# Nanobody design against bacterial ribosomal protein uS17

The target is the bacterial small ribosomal subunit protein uS17.

Target sequence: MSERGFNRTIKGVVVSNKMDKTIVIRAERLVKHPVFHKYTRKHVKYMVHDEKNECKVGDTVIVMESRPLSRLKRWRMLRIVAKAE

Starting nanobody, numbered sequentially along the chain: QVQLVETGGGLVQAGGSLRLSCAASGSISGVLEHGWFRQAPGKEREFVATINFFDGGPYYADSVKGRFTISRDNGKNMVYLQMHSLKPEDTAIYYCAARGIGEDDPAGFTHYWGQGTQVTVSS

Predicted complex (target, then binder):
Amino acid sequence: MSERGFNRTIKGVVVSNKMDKTIVIRAERLVKHPVFHKYTRKHVKYMVHDEKNECKVGDTVIVMESRPLSRLKRWRMLRIVAKAE
Amino acid sequence: QVQLVETGGGLVQAGGSLRLSCAASGSISGVLEHGWFRQAPGKEREFVATINFFDGGPYYADSVKGRFTISRDNGKNMVYLQMHSLKPEDTAIYYCAARGIGEDDPAGFTHYWGQGTQVTVSS
């Protein structure tokens, strides 16, 4: 659940840009274990809308939560903060 | 730097309406979202409504849903809060807010706030 007010953002690394206007990013997040009620660090993949097809694999990006664009695509590309070497 | 100036506050009877306006100026090309927040005497500032430049979808606090409408004028750098069916509990200082690209951290954000405008709803 994002904070009330401004939309959530996530920082991640692009791991796929094979689809038109869609990238997949990998990010870390803290996930509460449902049985032990402890937080662990997990890598999570997100499908992200990249309207301009500007991202490359290896880029570090910030993405913003949006209204669902499809069943799996709830994020939009916001900006590239570091380009792949 | 972004400057935000609110207008349109005032005194209104319960059940009445007001329209707040927020004029944005300065380095506004980096602004990603606008919002309205309010602070009643002795309370913490609370979220009222936000709008962004990507999906356009307004988001509202449950306490104002159906009564308030946030909107923006794409060409004039104006954000509005249309308030209907006002209640005494809506009495507060209303702040226009913006979130933009961080100046010191390219992965971060800067928040901008106006001075606020008083809304007073009498019973």
């Amino acid at each position: 659940m994002s904070e009330r007010g401004f939309n959530r953002t996530i920082k991640g690394v692009v791991v796929s840009n094979k689809m038109d206007k869609t990238i997949v990013i990998r990010a870390e997040r803290l996930v509460k274990h449902p049985v032990f009620h402890k937080y662990t660090r997990k890598h999570v993949k997100y499908m992200v809308h990249d309207e301009k097809n500007e991202c490359k694999v290896g880029d570090t990006v910030i993405v913003m939560e949006s209204r669902p664009l499809s069943r799996l695509k709830r994020w939009r590309m916001l900006r590239i903060v570091a380009k792949a070497e | 730097q972004v400057q935000l100036v609110e207008t349109g506050g005032g005194l209104v009877q319960a059940g009445g309406s007001l329209r707040l306006s927020c004029a944005a100026s300065g380095s506004i090309s980096g602004v990603l979202e606008h919002g309205w927040f309010r602070q009643a005497p002795g309370k913490e500032r609370e979220f009222v409504a936000t709008i962004n430049f990507f999906d356009g979808g307004p988001y509202y606090a449950d306490s104002v849903k159906g009564r308030f409408t946030i909107s923006r004028d794409n060409g004039k750098n104006m954000v509005y809060l249309q308030m209907h069916s006002l209640k005494p509990e809506d009495t507060a200082i209303y702040y226009c807010a913006a979130r933009g690209i961080g100046e010191d951290d390219p992965a971060g954000f800067t928040h901008y706030w106006g001075q606020g405008t008083q809304v007073t709803v009498s019973s």

Every structure here is a prediction, and all statements about binding are inferred from those predictions without any measurement.

## CDR2 and CDR3

The first variant changes the nanobody's phenylalanine 54 to glutamate in CDR2. The starting design has no reliable pose, so its residues have no assignable contacts. The substitution is predicted to diminish binding. The variant is not placed reliably either, and the start remains the working design.

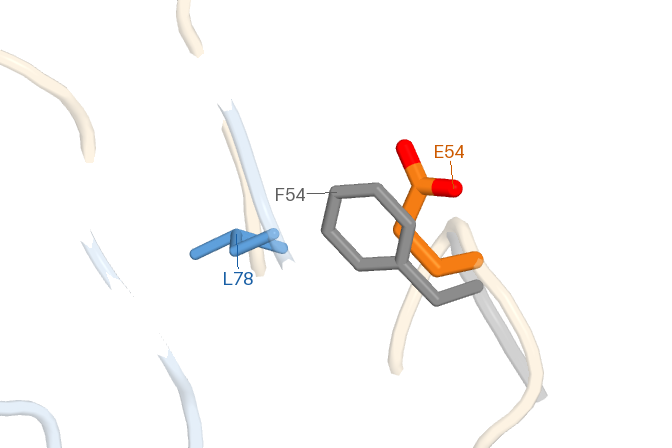
Phenylalanine 54 to glutamate near the target's Leu78, with the old binder overlaid on the new pose, the old side chain gray, the new one orange and target residues blue. The close-ups each come from a single predicted structure, whose polar contacts are dashed; the text goes by what most predictions agree on, which may be fewer bonds.

Next come phenylalanine 53 to tryptophan in CDR2 and phenylalanine 109 to threonine in CDR3, enlarging one aromatic side chain and removing another. The pair scores below the working design, with docking still uncertain.

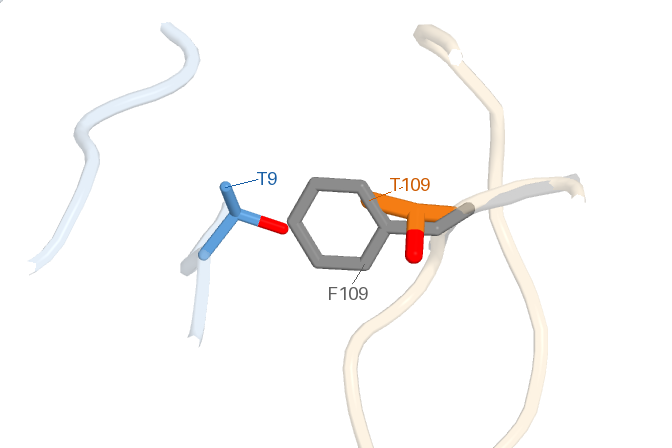
Phenylalanine 109 to threonine near the target's Thr9, with the old binder overlaid on the new pose.

Phenylalanine 54 to glutamine, with alanine 107 to aspartate in CDR3, makes both loops more polar. This is expected to hurt, though there are no trustworthy contacts to explain why.

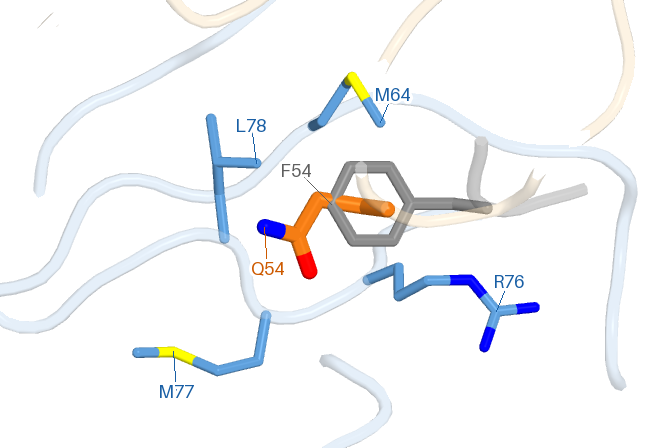
Phenylalanine 54 to glutamine, with the target's Met64, Arg76, Met77 and Leu78.

Threonine 50 to arginine adds a charge to CDR2, while phenylalanine 109 to glycine strips a side chain from CDR3. The variant scores below the working design and finds no convincing position.

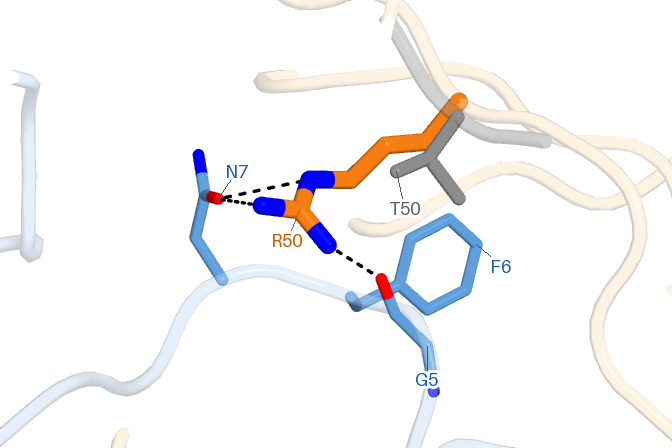
Threonine 50 to arginine beside the target's Gly5, Phe6 and Asn7.

Alanine 97 to isoleucine and arginine 99 to asparagine both alter the start of CDR3. Together they are predicted to diminish binding, and the pose stays unresolved.

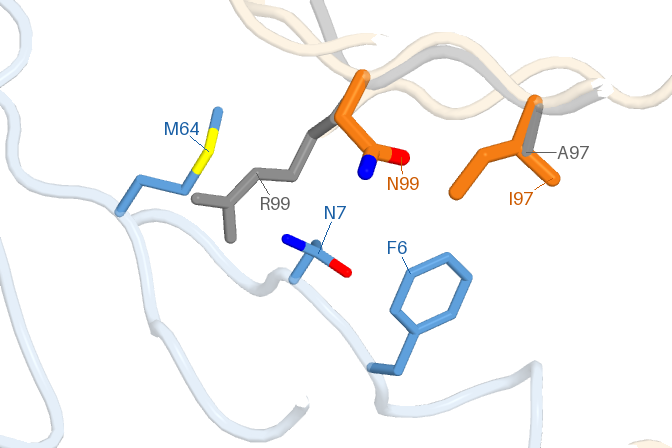
Arginine 99 to asparagine and alanine 97 to isoleucine near the target's Phe6, Asn7 and Met64, with the old binder overlaid on the new pose.

## CDR1 and the neighbouring loops

Valine 31 to isoleucine lengthens a CDR1 side chain by one carbon. The variant scores about level with the working design, still lacks a dependable pose and is not kept.

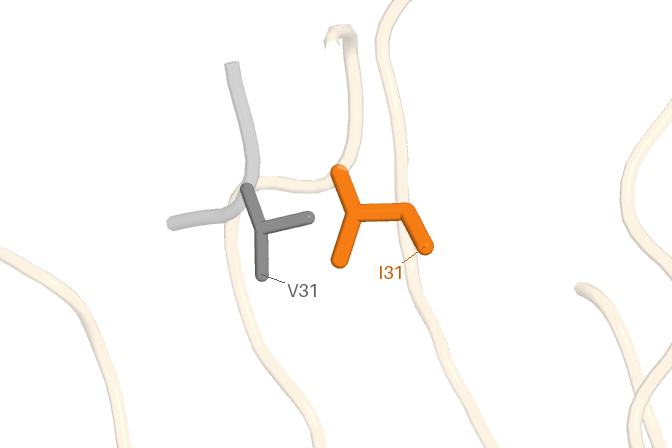
Valine 31 to isoleucine, with no target residue close enough to be drawn.

Glycine 35 to glutamate in CDR1 is paired with phenylalanine 54 to methionine. The combination is expected to hurt, and the uncertain placement leaves the cause open.

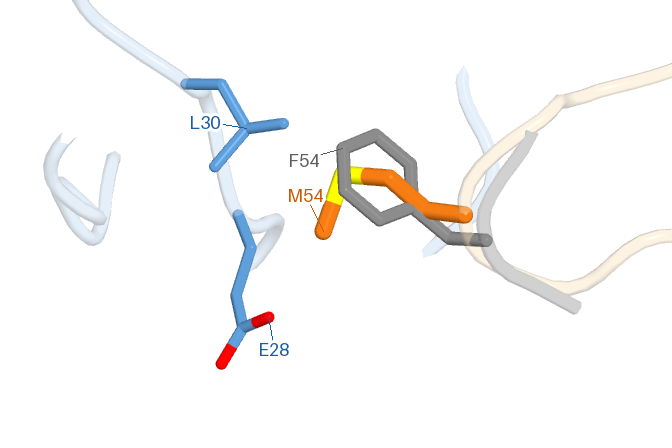
Phenylalanine 54 to methionine near the target's Glu28 and Leu30, with the old binder overlaid on the new pose.

Arginine 99 to phenylalanine and proline 106 to tryptophan put large aromatics into CDR3. The result scores below the working design, with no credible interface.

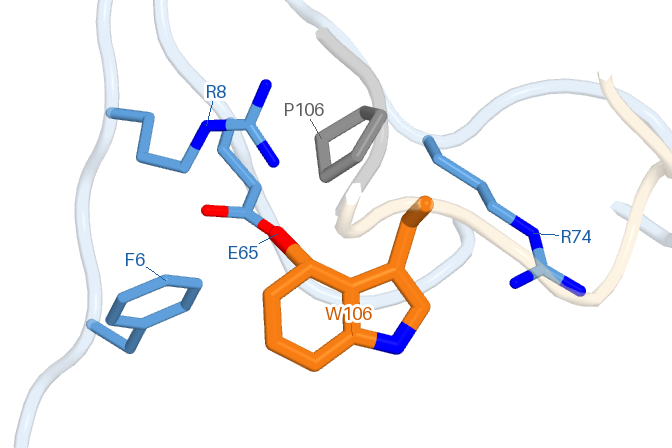
Proline 106 to tryptophan near the target's Phe6, Arg8, Glu65 and Arg74, with the old binder overlaid on the new pose.

Glutamate 33 to isoleucine removes a charge from CDR1, and phenylalanine 54 to tyrosine adds a hydroxyl to CDR2. Binding is predicted to diminish, and the docking remains in doubt.

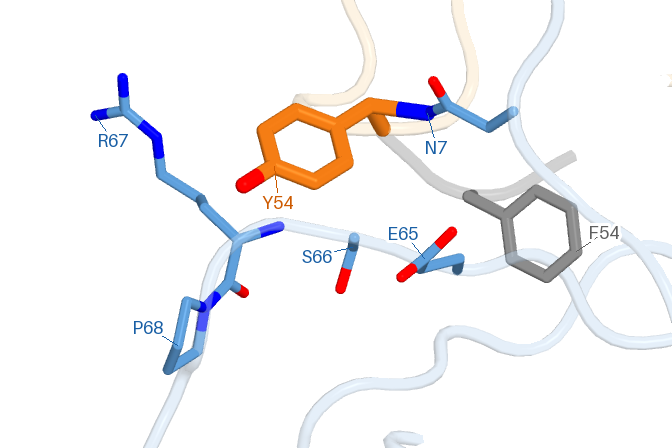
Phenylalanine 54 to tyrosine near the target's Asn7 and Glu65 to Pro68, with the old binder overlaid on the new pose.

Glutamate 33 to leucine comes with threonine 50 to glutamine, again at positions with no defined partners. The pair is predicted to boost binding and becomes the working design.

A credible pose now appears. Leu33 rests against the target's Phe6, Met64 and Leu78, while Gln50 lies against Phe6 and Asn7 and hydrogen-bonds to the Asn7 backbone. Leucine probably suits this nonpolar patch better than a carboxylate, and glutamine may supply reach that threonine lacks. Neither can take sole credit, and the earlier Ile33 variant suggests that a hydrophobic residue here is not always enough.

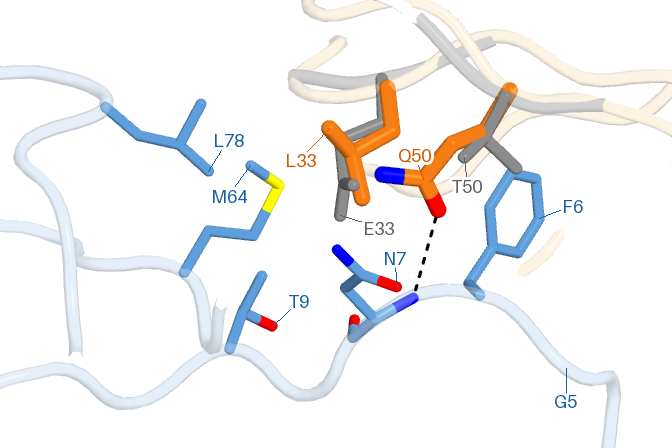
Glutamate 33 to leucine and threonine 50 to glutamine near the target's Phe6, Asn7, Met64 and Leu78, with the old binder overlaid on the new pose.

## The CDR2 tip and nearby side chains

Phenylalanine 53 to tryptophan and aspartate 55 to arginine replace two residues that have no consistent contact with the target. This variant scores above the working design, and both substitutions are carried forward.

Trp53 still has no regular partner. Arg55 forms a salt bridge with the target's Glu54, leans on Met77 and Leu78, and hydrogen-bonds to the Leu78 backbone. Its long, positively tipped chain is the likelier source of the gain, despite lying near the target's similarly charged Lys52. Elsewhere, the nanobody's Asn52 and His111 pick up Met64 and Met1 respectively, while Leu33 loses Met64 and Ile101 loses Ile62.

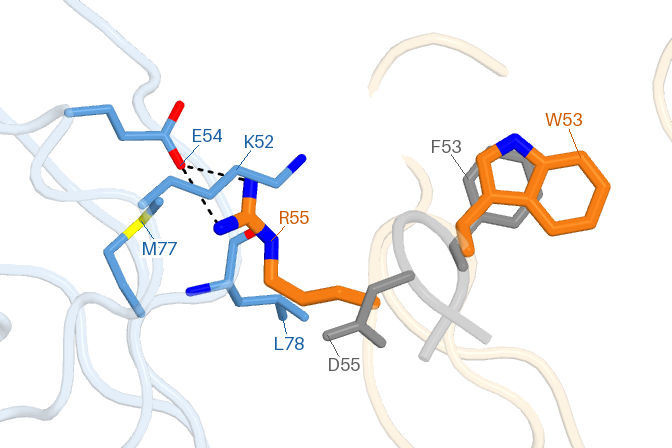
Aspartate 55 to arginine and phenylalanine 53 to tryptophan, with the target's Lys52, Glu54, Met77 and Leu78.

Phenylalanine 54 to glutamate returns, now with arginine 99 to lysine. Phe54 lies against the target's Arg79. Arg99 touches the target's Ser2 and Phe6 and hydrogen-bonds to Thr9 and the Asn7 backbone. The pair is expected to help and joins the working design.

The nanobody's Glu54 keeps the Arg79 contact and adds a salt bridge. Lys99 preserves the hydrogen bonds and packs against Phe6 and Thr9. The nanobody's Val31 backbone also bonds to Arg79 and Ile101 regains Ile62, while the recent Asn52 and His111 contacts disappear. Charge pairing plausibly contributes, although the substitutions are not separated. Glutamate scored below phenylalanine in the starting design, so any benefit may depend on a pose that already holds it near Arg79.

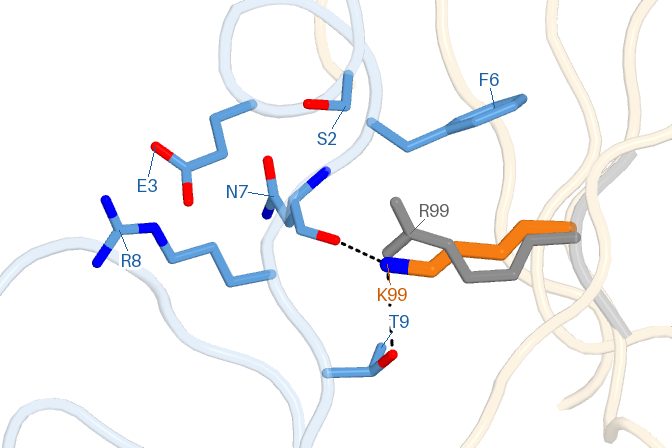
Arginine 99 to lysine, with the target's Ser2, Glu3 and Phe6 to Thr9.

The next variant combines leucine 32 to methionine in CDR1 with phenylalanine 109 to glutamine. Leu32 touches the target's Ile62, Leu78 and Arg79, and Phe109 covers Thr9, Ile10 and Ile62. The variant scores below the working design and is dropped. Met32 loses Arg79, and Gln109 trades all of the ring's packing for a hydrogen bond to the Thr9 backbone. That bond probably cannot make up for the lost nonpolar contact.

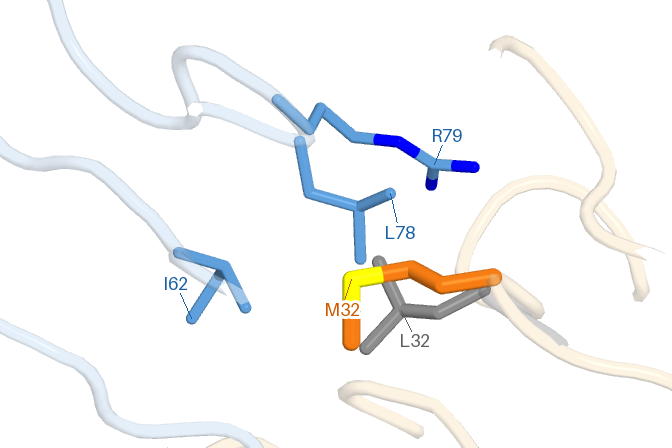
Leucine 32 to methionine, with the target's Ile62, Leu78 and Arg79.

Leucine 33 to arginine and glutamate 54 to proline replace the nanobody residues that meet the target's Phe6 and Leu78 and pair with its Arg79, respectively. Predicted binding diminishes sharply, and the variant is set aside. It no longer docks reliably. Arginine would bring charge into a hydrophobic patch, while proline removes the salt bridge and constrains the loop, so either could be responsible.

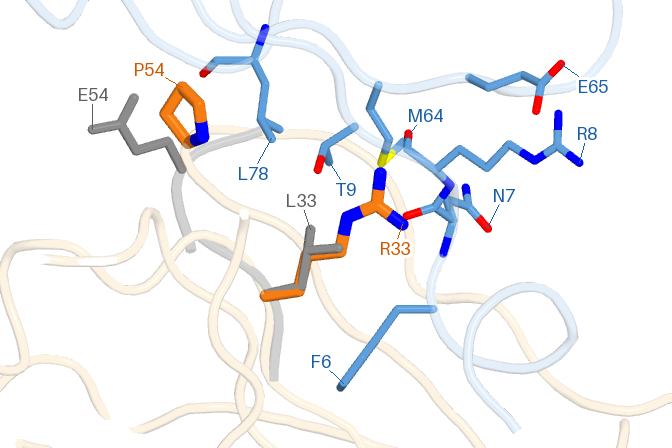
Leucine 33 to arginine and glutamate 54 to proline near the target's Phe6, Met64 and Leu78, with the variant overlaid on the earlier design's pose.

Glutamate 54 to aspartate, made alone, shortens the nanobody's salt-bridge partner for the target's Arg79. It is predicted to boost binding and enters the working design. Asp54 keeps both the packing and the salt bridge, so the contacts do not explain the gain. The shorter chain may simply hold its charge in place with less flexibility.

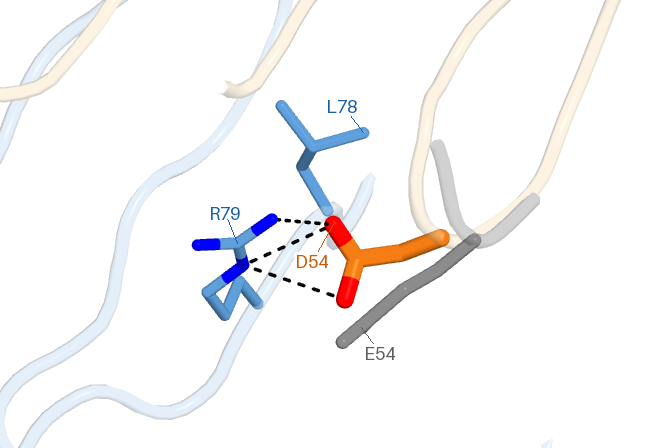
Glutamate 54 to aspartate beside the target's Leu78 and Arg79.

## Around the target's Ile62 and Met64

Aspartate 54 to glutamate reverses that step at the target's Arg79, alongside phenylalanine 109 to threonine, which removes the ring covering Thr9, Ile10 and Ile62. The variant scores far below the working design and is not kept.

The nanobody's Glu54 now touches only Leu78, Thr109 reaches only Ile62, and Arg55 slips off Met77. Glutamate formed the salt bridge when Phe109 was present, so losing the ring may unsettle the wider interface.

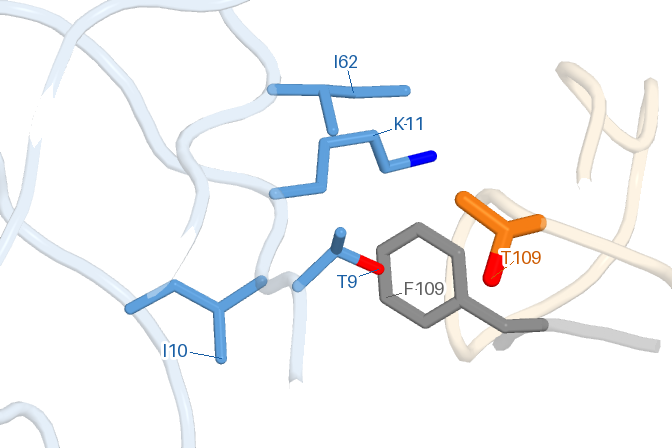
Phenylalanine 109 to threonine, with the target's Thr9, Ile10, Lys11 and Ile62.

Tyrosine 59 to aspartate replaces a CDR2 ring that rests on the target's Met64, and phenylalanine 109 to threonine again removes the ring over Thr9, Ile10 and Ile62. This is expected to hurt badly, so the working design stands.

Asp59 forms a salt bridge with the target's Arg4, but Thr109 has no lasting contact. The nanobody's Leu33 picks up Met64 while its framework Phe47 loses Gly5. The new charge pair seems a poor exchange for the packing of two aromatics.

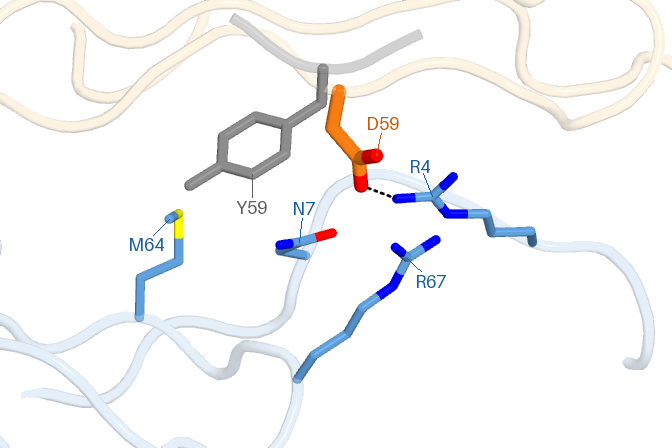
Tyrosine 59 to aspartate, with the target's Arg4, Asn7, Met64 and Arg67.

Tyrosine 59 to aspartate, again removing the ring at the target's Met64, is then paired with isoleucine 101 to phenylalanine in CDR3, where isoleucine touches the target's Ile62. This variant scores below the working design and is dropped.

Asp59 only grazes Asn7, Phe101 contacts Lys11 as well as Ile62, and Leu33 again reaches Met64. Losing the tyrosine may outweigh the added contacts. The decline is milder than with Thr109, consistent with an important role for Phe109.

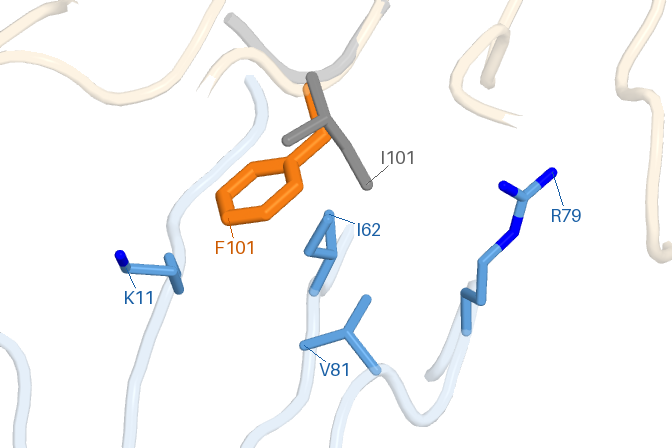
Isoleucine 101 to phenylalanine, with the target's Lys11, Ile62, Arg79 and Val81.

## What the target favors

The best design overall carries Leu33, Gln50, Trp53, Asp54, Arg55 and Lys99. It scores far above the start, although its predicted interface is only moderately confident.

Final sequence: QVQLVETGGGLVQAGGSLRLSCAASGSISGVLLHGWFRQAPGKEREFVAQINWDRGGPYYADSVKGRFTISRDNGKNMVYLQMHSLKPEDTAIYYCAAKGIGEDDPAGFTHYWGQGTQVTVSS

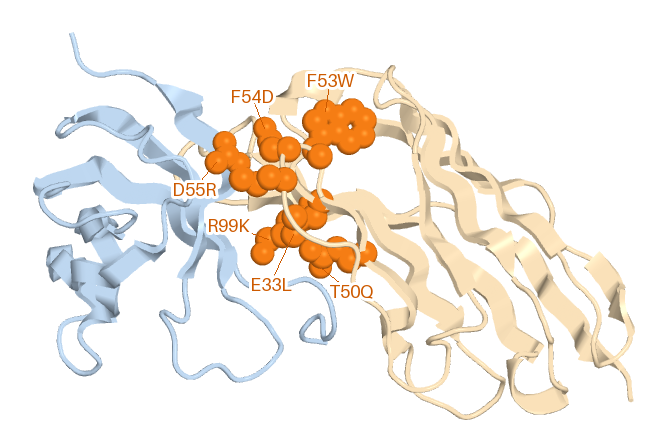
The whole final complex, with the target pale blue, the nanobody pale orange and side chains that differ from the start shown as orange spheres.

The predictions favor a nonpolar surround for the target's Phe6, supplied by the nanobody's Leu33, Phe37, Ala97 and His111. Beside it, long polar side chains, Gln50 and Lys99, hydrogen-bond to the target's Asn7 backbone, with Lys99 also bonding to Thr9. The patch formed by the target's Ile10, Ile62, Met64 and Leu78 suits hydrophobic cover: aliphatic Leu32 and Ile101, and aromatic Tyr59 and Phe109.

At the edge, the predictions favor complementary charges: a short acid at nanobody position 54 for the target's Arg79, and arginine at 55 for the target's Glu54 and Leu78 backbone. They disfavor variants that swap Phe109 or Tyr59 for smaller polar residues, or that combine a positive charge at 33 with proline at 54, though each of these substitutions was tested only in combination. A new hydrogen bond or salt bridge is not expected to repay the loss of broad hydrophobic packing.